Interface edits in an antibody Fv against an EF-hand domain-containing protein

The starting design was an antibody Fv modelled across two helices and the intervening loop and strand of a bilaterian EF-hand domain-containing protein.

Target sequence: MAEQLTEEQITEYKEAFALFDKDDDGSIKTKELGTIMRSLGQNPTEADLKDMINEVDPDGNGTIDFSGFLIVMATKMKSTDSDEEIRDAFRVFDKAGDGFISTAKLRHVMTSLGEKLTDEEVDEMIREADMNGDGQVNYEAFAQMLTAK

Starting design: VH: DVQLQESGPSLVKPSQTLSLTCSVTGDSITSGLWSWIRKFPGNRLEYMGYVFESGSTYYNPSLKSRISITRDTSKNQYYLDLNSVTTEDTATYYCANGVGTYWGQGTLVTVSA VL: DIVLTQSPATLSVTPGNSVSLSCRASQSVDLMLHWYQQKSHESPRLLIKAADELASGIPSRFSGSGSGTDFTLSINSVETEDFGMYFCQQSFRKPITFGGGTKLEIK

Here is the predicted structure of the unmutated complex.
Amino acid sequence: MAEQLTEEQITEYKEAFALFDKDDDGSIKTKELGTIMRSLGQNPTEADLKDMINEVDPDGNGTIDFSGFLIVMATKMKSTDSDEEIRDAFRVFDKAGDGFISTAKLRHVMTSLGEKLTDEEVDEMIREADMNGDGQVNYEAFAQMLTAK
Amino acid sequence: DVQLQESGPSLVKPSQTLSLTCSVTGDSITSGLWSWIRKFPGNRLEYMGYVFESGSTYYNPSLKSRISITRDTSKNQYYLDLNSVTTEDTATYYCANGVGTYWGQGTLVTVSA
Amino acid sequence: DIVLTQSPATLSVTPGNSVSLSCRASQSVDLMLHWYQQKSHESPRLLIKAADELASGIPSRFSGSGSGTDFTLSINSVETEDFGMYFCQQSFRKPITFGGGTKLEIK
């Protein structure tokens, strides 16, 4: 499962891990696992976190080393082909490269992908993703909601 | 017992490049994050950027590509270059391990014509 | 950028009393909020990492709490060596930012 991570991803994860302020032993507190994953753009549920912690810290030591973190990222957060197809479609409309798309453009993308969601379901997802109410949506956050089921 | 020590000029003219050295003892700069942080008059702190153990760098966008952080692993030193300085760059400059675990003692750099 | 707002700007206290310093983030920083002390003519010193974890060598009268957007540094029974500046810092999202500081001074 770790074989699914690219060298670039491993370097990115190690840099993020180093930013989480640990002593000199290269570990984080188990309570910090969700925080580091969210800093990397993931949205684990509390149930997911409990399962991950039990798997990589079975003795209850309260810490996770980098190799344990890599196992979590390799097994829980791998992309699917449909996930990347959705993200690629949003990127076409992000000329500035700032990670946002207007709500009008977002509806257009959803129609273009042939999504089976009702207009009401799309409206609800847009309301959740448009945190500021300014008509701009972080499309990575929206894609996460769409693929999380 | 990680120790960091800044060195470099205390006075730099506008439009020149500010260049500082951080000398590290008690740990290798090939492990972890190695940062530059500055404190302006009036107690405002700004995180400038870091070099990571892989050699990759992060720079605060507020510095608009004026910043470069490099290192010499054989000397266990890393460096700050800040181009095209103005009087607004007058500050105390600190090197630090991680995002601020251990700090150097700081060096005041004044930018003045 | 995530703005960290510290309050109060200045806090006057008689030694022996306890105080709380506030840091509020403009958006969630989860647990990645750190506290530093800086006394006159000294470098900053890490007090609390990741909201509530006491840094090595820091007296137990210091403690931290909070998550998300609201964080507190508490000093139980302030001692004369505690006077100085206190800064919060977030490292959850780039750019890494600091609060504007709280000055702790003798009443």
């Amino acid at each position: 499962m770790a074989e699914q991570l690219t060298e670039e991803q491993i370097t990115e994860y190690k840099e993020a891990f180093a930013l989480f302020d640990k002593d000199d032993d290269g570990s984080i507190k188990t309570k910090e696992l969700g925080t580091i994953m969210r800093s990397l753009g993931q949205n684990p549920t509390e149930a997911d976190l409990k399962d991950m912690i039990n798997e990589v810290d079975p003795d209850g030591n309260g810490t996770i080393d980098f190799s344990g973190f890599l196992i979590v990222m390799a097994t829980k957060m791998k992309s699917t082909d449909s996930d990347e197809e959705i993200r690629d479609a949003f990127r076409v409309f992000d000329k500035a490269g700032d990670g946002f798309i207007s709500t009008a453009k977002l509806r257009h993308v959803m129609t273009s992908l042939g999504e089976k969601l009702t207009d009401e379901e799309v409206d609800e997802m847009i309301r959740e993703a448009d945190m500021n109410g300014d008509g701009q949506v972080n499309y990575e956050a929206f894609a996460q909601m769409l693929t999380a089921k | 017992d990680v120790q960091l020590q800044e060195s470099g000029p205390s006075l730099v003219k506008p439009s020149q490049t500010l260049s500082l050295t951080c000398s590290v003892t008690g740990d290798s700069i090939t492990s972890g994050l190695w940062s530059w942080i500055r404190k302006f008059p009036g107690n405002r702190l700004e995180y400038m950027g870091y070099v990571f153990e892989s050699g990759s760098t992060y720079y605060n966008p507020s510095l608009k590509s004026r910043i470069s952080i490099t290192r010499d692993t054989s000397k266990n030193q890393y460096y700050l270059d800040l181009n095209s300085v103005t009087t607004e760059d007058t500050a105390t400059y600190y090197c630090a391990n991680g995002v601020g675990t251990y700090w150097g003692q700081g060096t005041l750099v004044t930018v003045s014509a | 950028d995530i703005v960290l707002t510290q309050s109060p700007a200045t806090l006057s206290v008689t030694p022996g009393n306890s105080v709380s310093l506030s840091c509020r983030a403009s958006q969630s920083v989860d647990l990645m909020l750190h506290w530093y002390q800086q006394k006159s003519h000294e470098s900053p010193r890490l007090l609390i990492k990741a909201a509530d974890e006491l840094a090595s060598g820091i007296p137990s009268r210091f403690s931290g709490s909070g998550s998300g957007t609201d964080f507190t540094l508490s000093i139980n029974s302030v001692e004369t060596e505690d006077f100085g500046m206190y800064f919060c810092q977030q490292s959850f999202r780039k750019p890494i930012t600091f609060g504007g500081g709280t000055k702790l001074e003798i009443k």

Binder residues are marked HC (heavy chain) or LC (light chain) and numbered sequentially along each chain; unmarked residues belong to the target. On the first helix, HC L33 and HC F52 covered A18 and its neighbours, HC E53 paired with K14, and HC Y50 and LC K94 engaged E15. The light chain also reached D23 in the loop, K29 in the strand and the second helix from K31 to S39. All structures, like all gains, losses and neutral effects described here, were computed rather than measured.

(1) The first variant carried LC K49R/S91D. The framework lysine had formed a salt bridge with D23, and the CDR-L3 serine had grazed L19. The ranking was essentially unchanged, so the starting design remained the current lead. LC R49 kept the bridge and lay against K22, while LC D91 paired with K22. The cost of stripping water from these charges may have cancelled the benefit of the added pair.

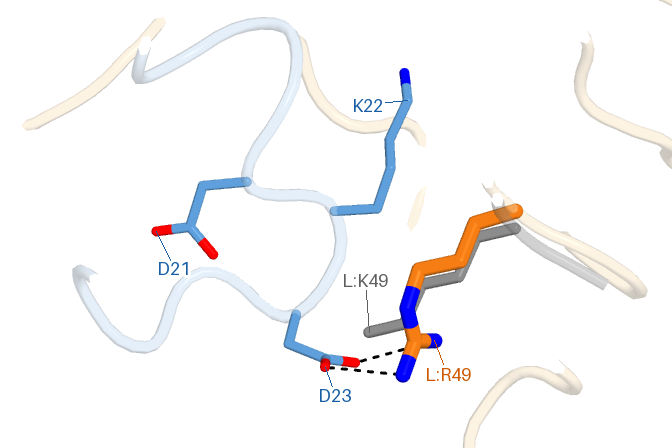
LC K49R beside D21, K22 and D23, with the old side chain gray, the new one orange and target residues blue. In every panel, a dashed line is a polar contact in that particular model; a bond that most other predictions lack is treated as absent in the text.

(2) HC S54Y and LC K49Y replaced a CDR-H2 serine that skimmed T11 and the lysine paired with D23. This variant ranked better and became the current lead. HC Y54 made no lasting contact, whereas LC Y49 rested against K22 and hydrogen-bonded to the backbone of L19 and F20. An aromatic ring suits the long aliphatic stem of a lysine, making the LC edit the likelier contributor, although neither was tested alone.

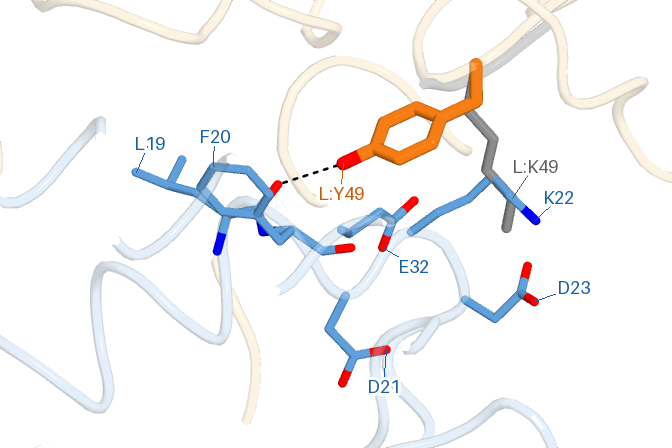
LC K49Y with target residues L19 through D23 and E32.

(3) In HC S31G/F52L, the edits fell on a CDR-H1 serine at the fringe of D24 and the CDR-H2 phenylalanine spanning K14, E15 and A18. The pair was predicted to diminish binding and was dropped. HC G31 remained marginal, and HC L52 reached only E15. Leucine probably covered too little of the helix to replace the broad, flat ring.

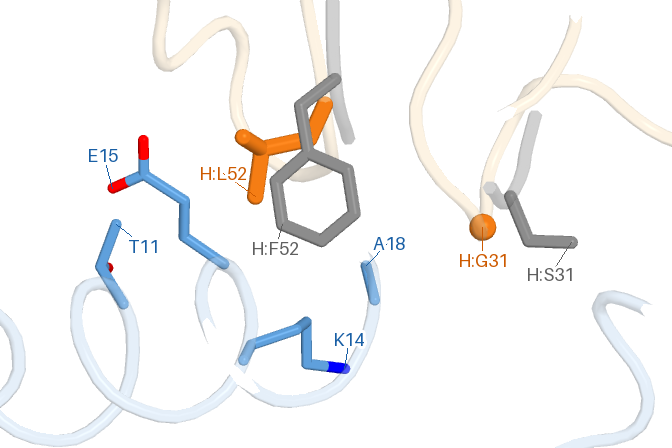
HC S31G/F52L, shown with T11, K14, E15 and A18.

(4) HC Y50K was combined with LC R93N. The CDR-H2 tyrosine had hydrogen-bonded to E15 and lain against E15 and L19; the CDR-L3 arginine had bonded to the S39 backbone. The variant ranked far worse and was discarded. It could not be placed reliably on the target, leaving its contacts unknown. Lysine might complement E15 in charge yet fail to fill the space left by the ring, but the two edits could not be separated.

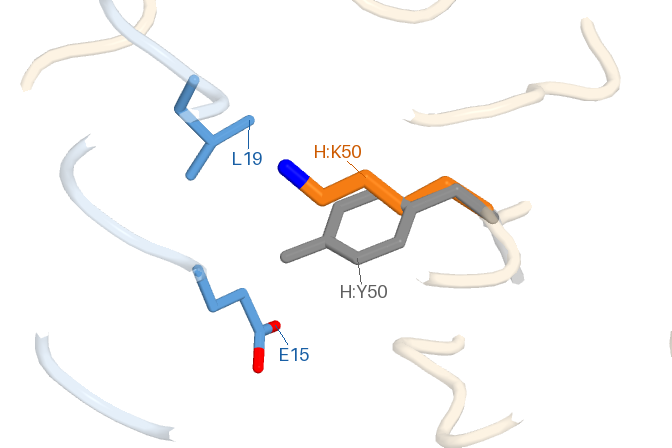
HC Y50K near E15 and L19, with the variant laid onto the earlier design's pose.

(5) HC F52L returned alongside LC R93K, altering the ring over K14, E15 and A18 and the arginine bonded to S39. The modelled interface deteriorated sharply, and the current lead stood. HC L52 missed A18, and LC K93 held no stable contact. Elsewhere, LC E53 gained a salt bridge with K29 and LC Y49 lost its bond to L19. The steeper fall than in variant 3 suggested that losing the S39 bond added a cost in this setting.

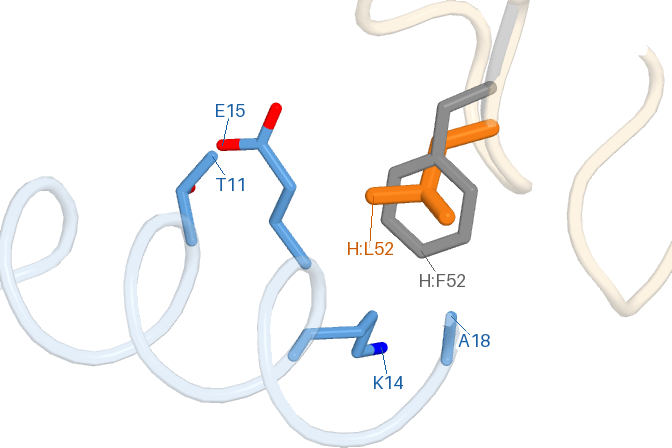
HC F52L beside T11, K14, E15 and A18.

(6) HC L33F and LC E53W introduced two aromatic side chains. The CDR-H1 leucine had covered A18 and L19, while the CDR-L2 glutamate had touched K29 and paired with K31, close to the like-charged E32. Predicted binding diminished greatly, and neither edit was kept. No dependable binding arrangement emerged. Added bulk and the loss of an acid beside two target lysines were both plausible causes.

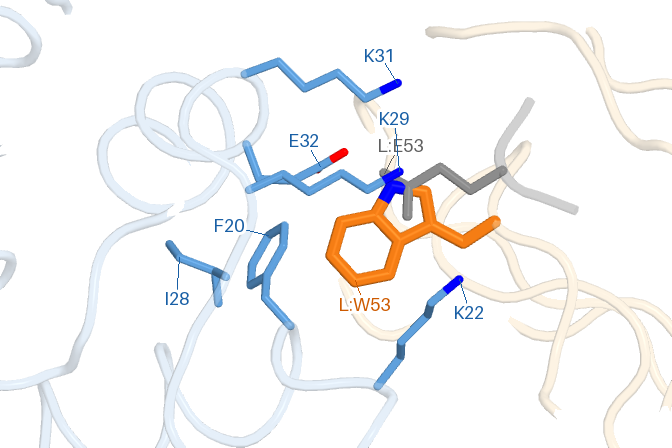
LC E53W with surrounding target residues, including K22, K29, K31 and E32.

(7) LC D30E/M32Q changed two CDR-L1 residues. The aspartate had hydrogen-bonded to T35 and formed a salt bridge with R38, and the methionine had contacted F20 and T35. The modelled interface improved, making this the current lead. Both replacements preserved those contacts, and LC E30 also lay along R38. HC V99 and LC H34 now met K22, LC L31 met K31, and LC E53 no longer crowded E32, although LC Y49 lost both backbone bonds. The longer acid and a small resettling of the interface may together have accounted for the gain.

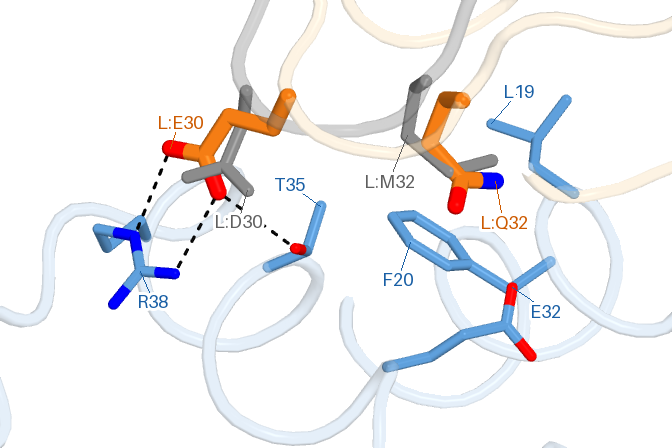
LC D30E/M32Q with L19, F20, E32, T35 and R38.

(8) HC D27S removed a CDR-H1 acid close to D24, while LC L31R replaced the CDR-L1 leucine resting on K31. Ranking worse, the variant was set aside. HC S27 had no persistent contact, and LC R31 placed a positive charge beside K31. LC Y49 lost K29, and LC A50 lost K31 and E32. The new repulsion apparently outweighed any relief near D24.

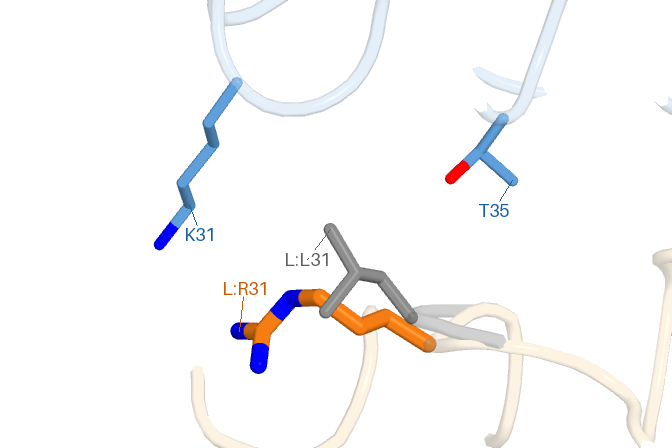
LC L31R next to K31 and T35.

(9) The next variant joined HC T101R with LC F92G. The CDR-H3 threonine had hydrogen-bonded to the K22 backbone, and the CDR-L3 phenylalanine had covered T35 and S39. Together the edits were predicted to diminish binding, and they were not retained. HC R101 engaged the backbone and charge of D23 and touched D24, while HC Y50 gained contact with L19. LC G92, however, no longer held the target. Uncovering the second helix probably cost more than the new loop contacts returned.

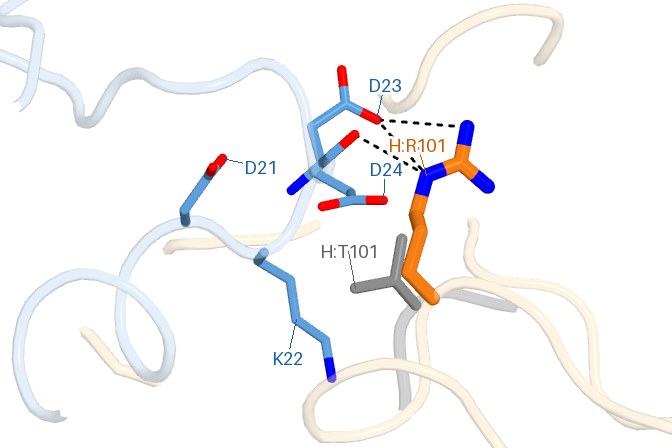
HC T101R at the target loop from D21 to D24.

(10) HC L33F was paired with LC Y49K. The leucine had sat on A18 and L19; the tyrosine by now contacted K22, D23 and K29 and hydrogen-bonded to D23. This variant ranked far below the current lead and was dropped. HC F33 kept the same partners, and LC K49 touched K22 and paired with D23 but missed K29. HC V99, HC T101 and LC Y36 all lost their hold on K22, and LC E53 again approached E32. The lysine may have unsettled the loop, though the bulkier HC F33 could also have shifted the fit.

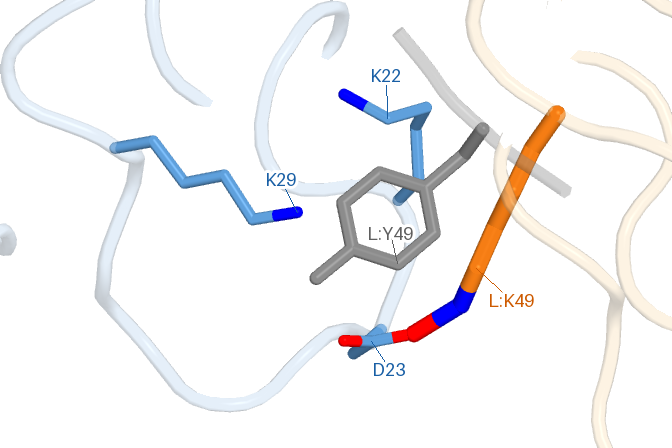
LC Y49K among K22, D23 and K29.

(11) LC A50P/E53K altered CDR-L2, where the alanine had touched E32 and hydrogen-bonded through its backbone to K31, and the glutamate had contacted K29 and paired with K31. The modelled interface deteriorated severely, so neither edit advanced. LC P50 lost the bond and only brushed E32, LC K53 faced the like-charged K29, and LC Y49 slipped off K29. Charge reversal beside two lysines was a likely penalty, perhaps compounded by proline's restricted backbone.

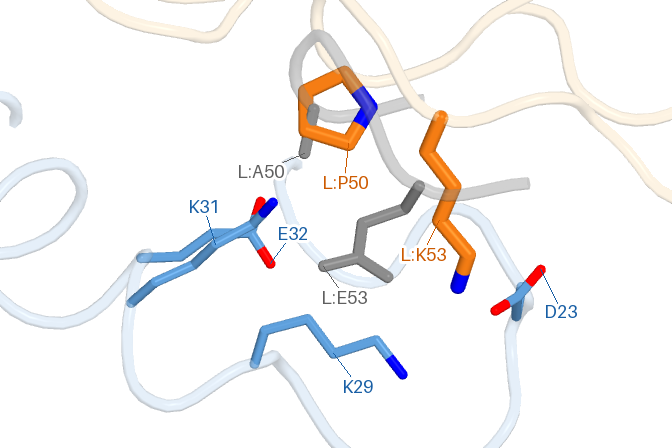
LC A50P/E53K with D23, K29, K31 and E32.

(12) LC Y49N/A50Y moved the aromatic ring along by one position, replacing the tyrosine on K22, D23 and K29 and the alanine on K31 and E32. The result ranked far worse and left the current lead in place. LC N49 retained only K22. LC Y50 touched K22 and bonded to the backbone of F20 and K22, while LC F92 gained R38 and LC L31 lost K31. The new bonds seemingly could not make up for releasing D23 and the stretch from K29 to E32.

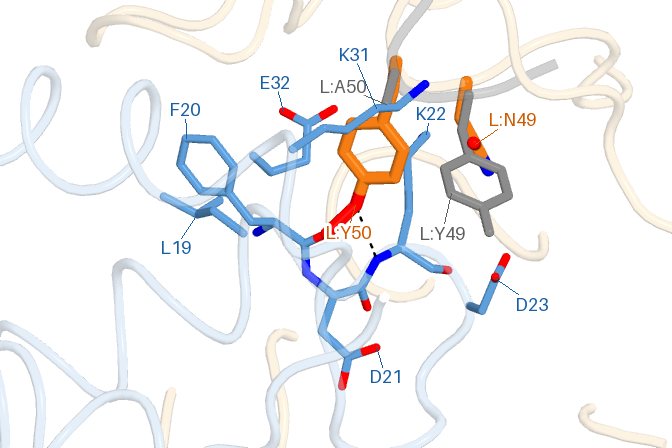
LC Y49N/A50Y beside L19 through D23, K31 and E32.

(13) LC H34Q/R93V exchanged a CDR-L1 histidine lying against K22 and the CDR-L3 arginine, which now only skirted R38 and S39. The combination was predicted to boost binding and became the current lead. LC Q34 stayed on K22, and LC V93 made no sustained contact. LC Q32 acquired a hydrogen bond to E32, whereas LC Y36 and LC L46 lost K22. That new bond, or the removal of a positive charge near R38, may have helped, but the contacts did not clearly explain the gain.

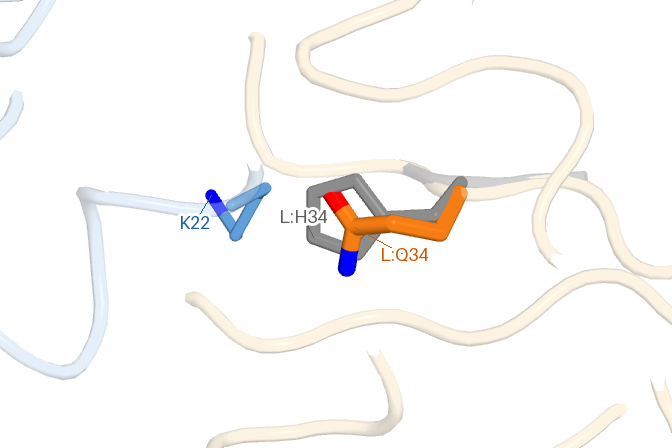
LC H34Q next to K22.

(14) LC E30D/Y49K restored two starting residues in place of the glutamate on T35 and R38 and the tyrosine on K22, D23 and K29. The variant ranked worse and was not carried forward. LC D30 kept its hydrogen bond and salt bridge but no longer lay along R38; LC K49 paired with D23 but lost K29. LC Q32 switched its bond from E32 to K22, and LC E53 neared E32. LC F92 gained R38, while HC Y102 lost D24 and LC L31 lost K31. Salt bridges again appeared to be a poor substitute for broader surface contact.

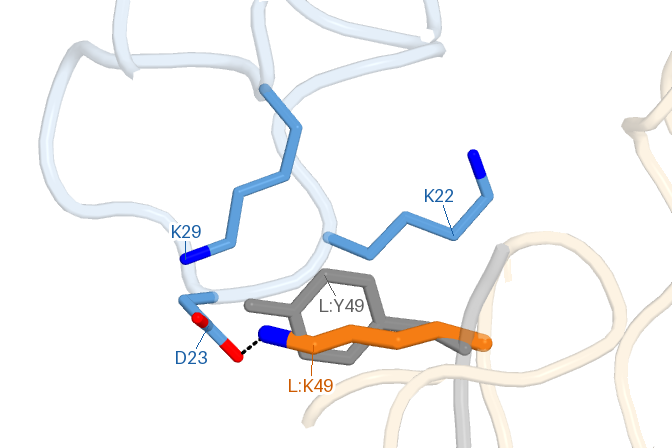
LC Y49K, drawn with K22, D23 and K29.

(15) HC F52V/E53W replaced the CDR-H2 ring over K14, E15 and A18 and the adjacent glutamate paired with K14. The modelled interface deteriorated greatly, and both edits were discarded. HC V52 reached only E15, and HC W53 leaned on K14 without a salt bridge. HC Y54 picked up T11, but LC E30 no longer lay along R38. Reduced coverage of the helix, as with leucine earlier, probably combined with the lost charge pair.

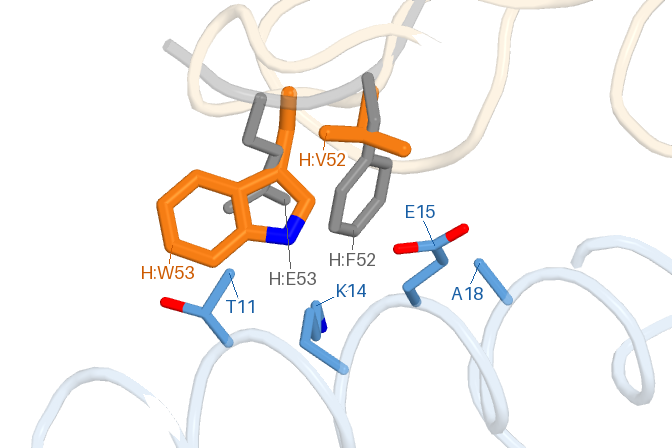
HC F52V/E53W with T11, K14, E15 and A18.

The best design overall was variant 13, which carried HC S54Y and LC D30E/M32Q/H34Q/K49Y/R93V. It ranked far better than the start, and its interface was predicted with confidence.

Final design: VH: DVQLQESGPSLVKPSQTLSLTCSVTGDSITSGLWSWIRKFPGNRLEYMGYVFEYGSTYYNPSLKSRISITRDTSKNQYYLDLNSVTTEDTATYYCANGVGTYWGQGTLVTVSA VL: DIVLTQSPATLSVTPGNSVSLSCRASQSVELQLQWYQQKSHESPRLLIYAADELASGIPSRFSGSGSGTDFTLSINSVETEDFGMYFCQQSFVKPITFGGGTKLEIK

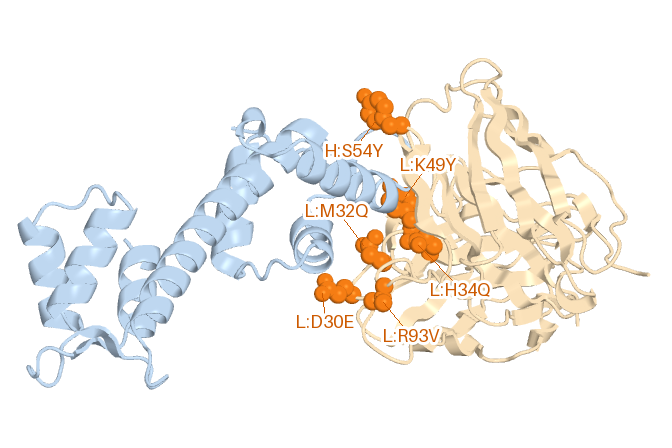
The final complex, with the target pale blue, the binder pale orange and side chains that differ from the start as orange spheres.

On the first helix, the predictions favored hydrophobic cover flanked by complementary polar groups: an aromatic ring at HC 52, leucine at HC 33 over A18 and L19, an acid at HC 53 for K14, and HC Y50 and LC K94 for E15. At the loop, they favored tyrosine over lysine at framework position LC 49, spanning K22, D23 and K29, with HC V99, HC T101 and LC Q34 gathered around K22.

Along the strand and second helix, the best-ranked design offered acids at LC 52 and LC 53 to the K29 and K31 patch, with a small residue at LC 50 and an uncharged one at LC 31. Glutamate at LC 30 met T35 and R38, glutamine at LC 32 met E32, and a ring at LC 92 covered T35 and S39. Because edits came in pairs and some positions were never varied, these individual preferences remain inferences. The predictions argued against positive charges beside K29 or K31, added bulk at HC 33, tryptophan in place of the lysine-paired acids, and giving up an interface aromatic ring, even where a new salt bridge appeared.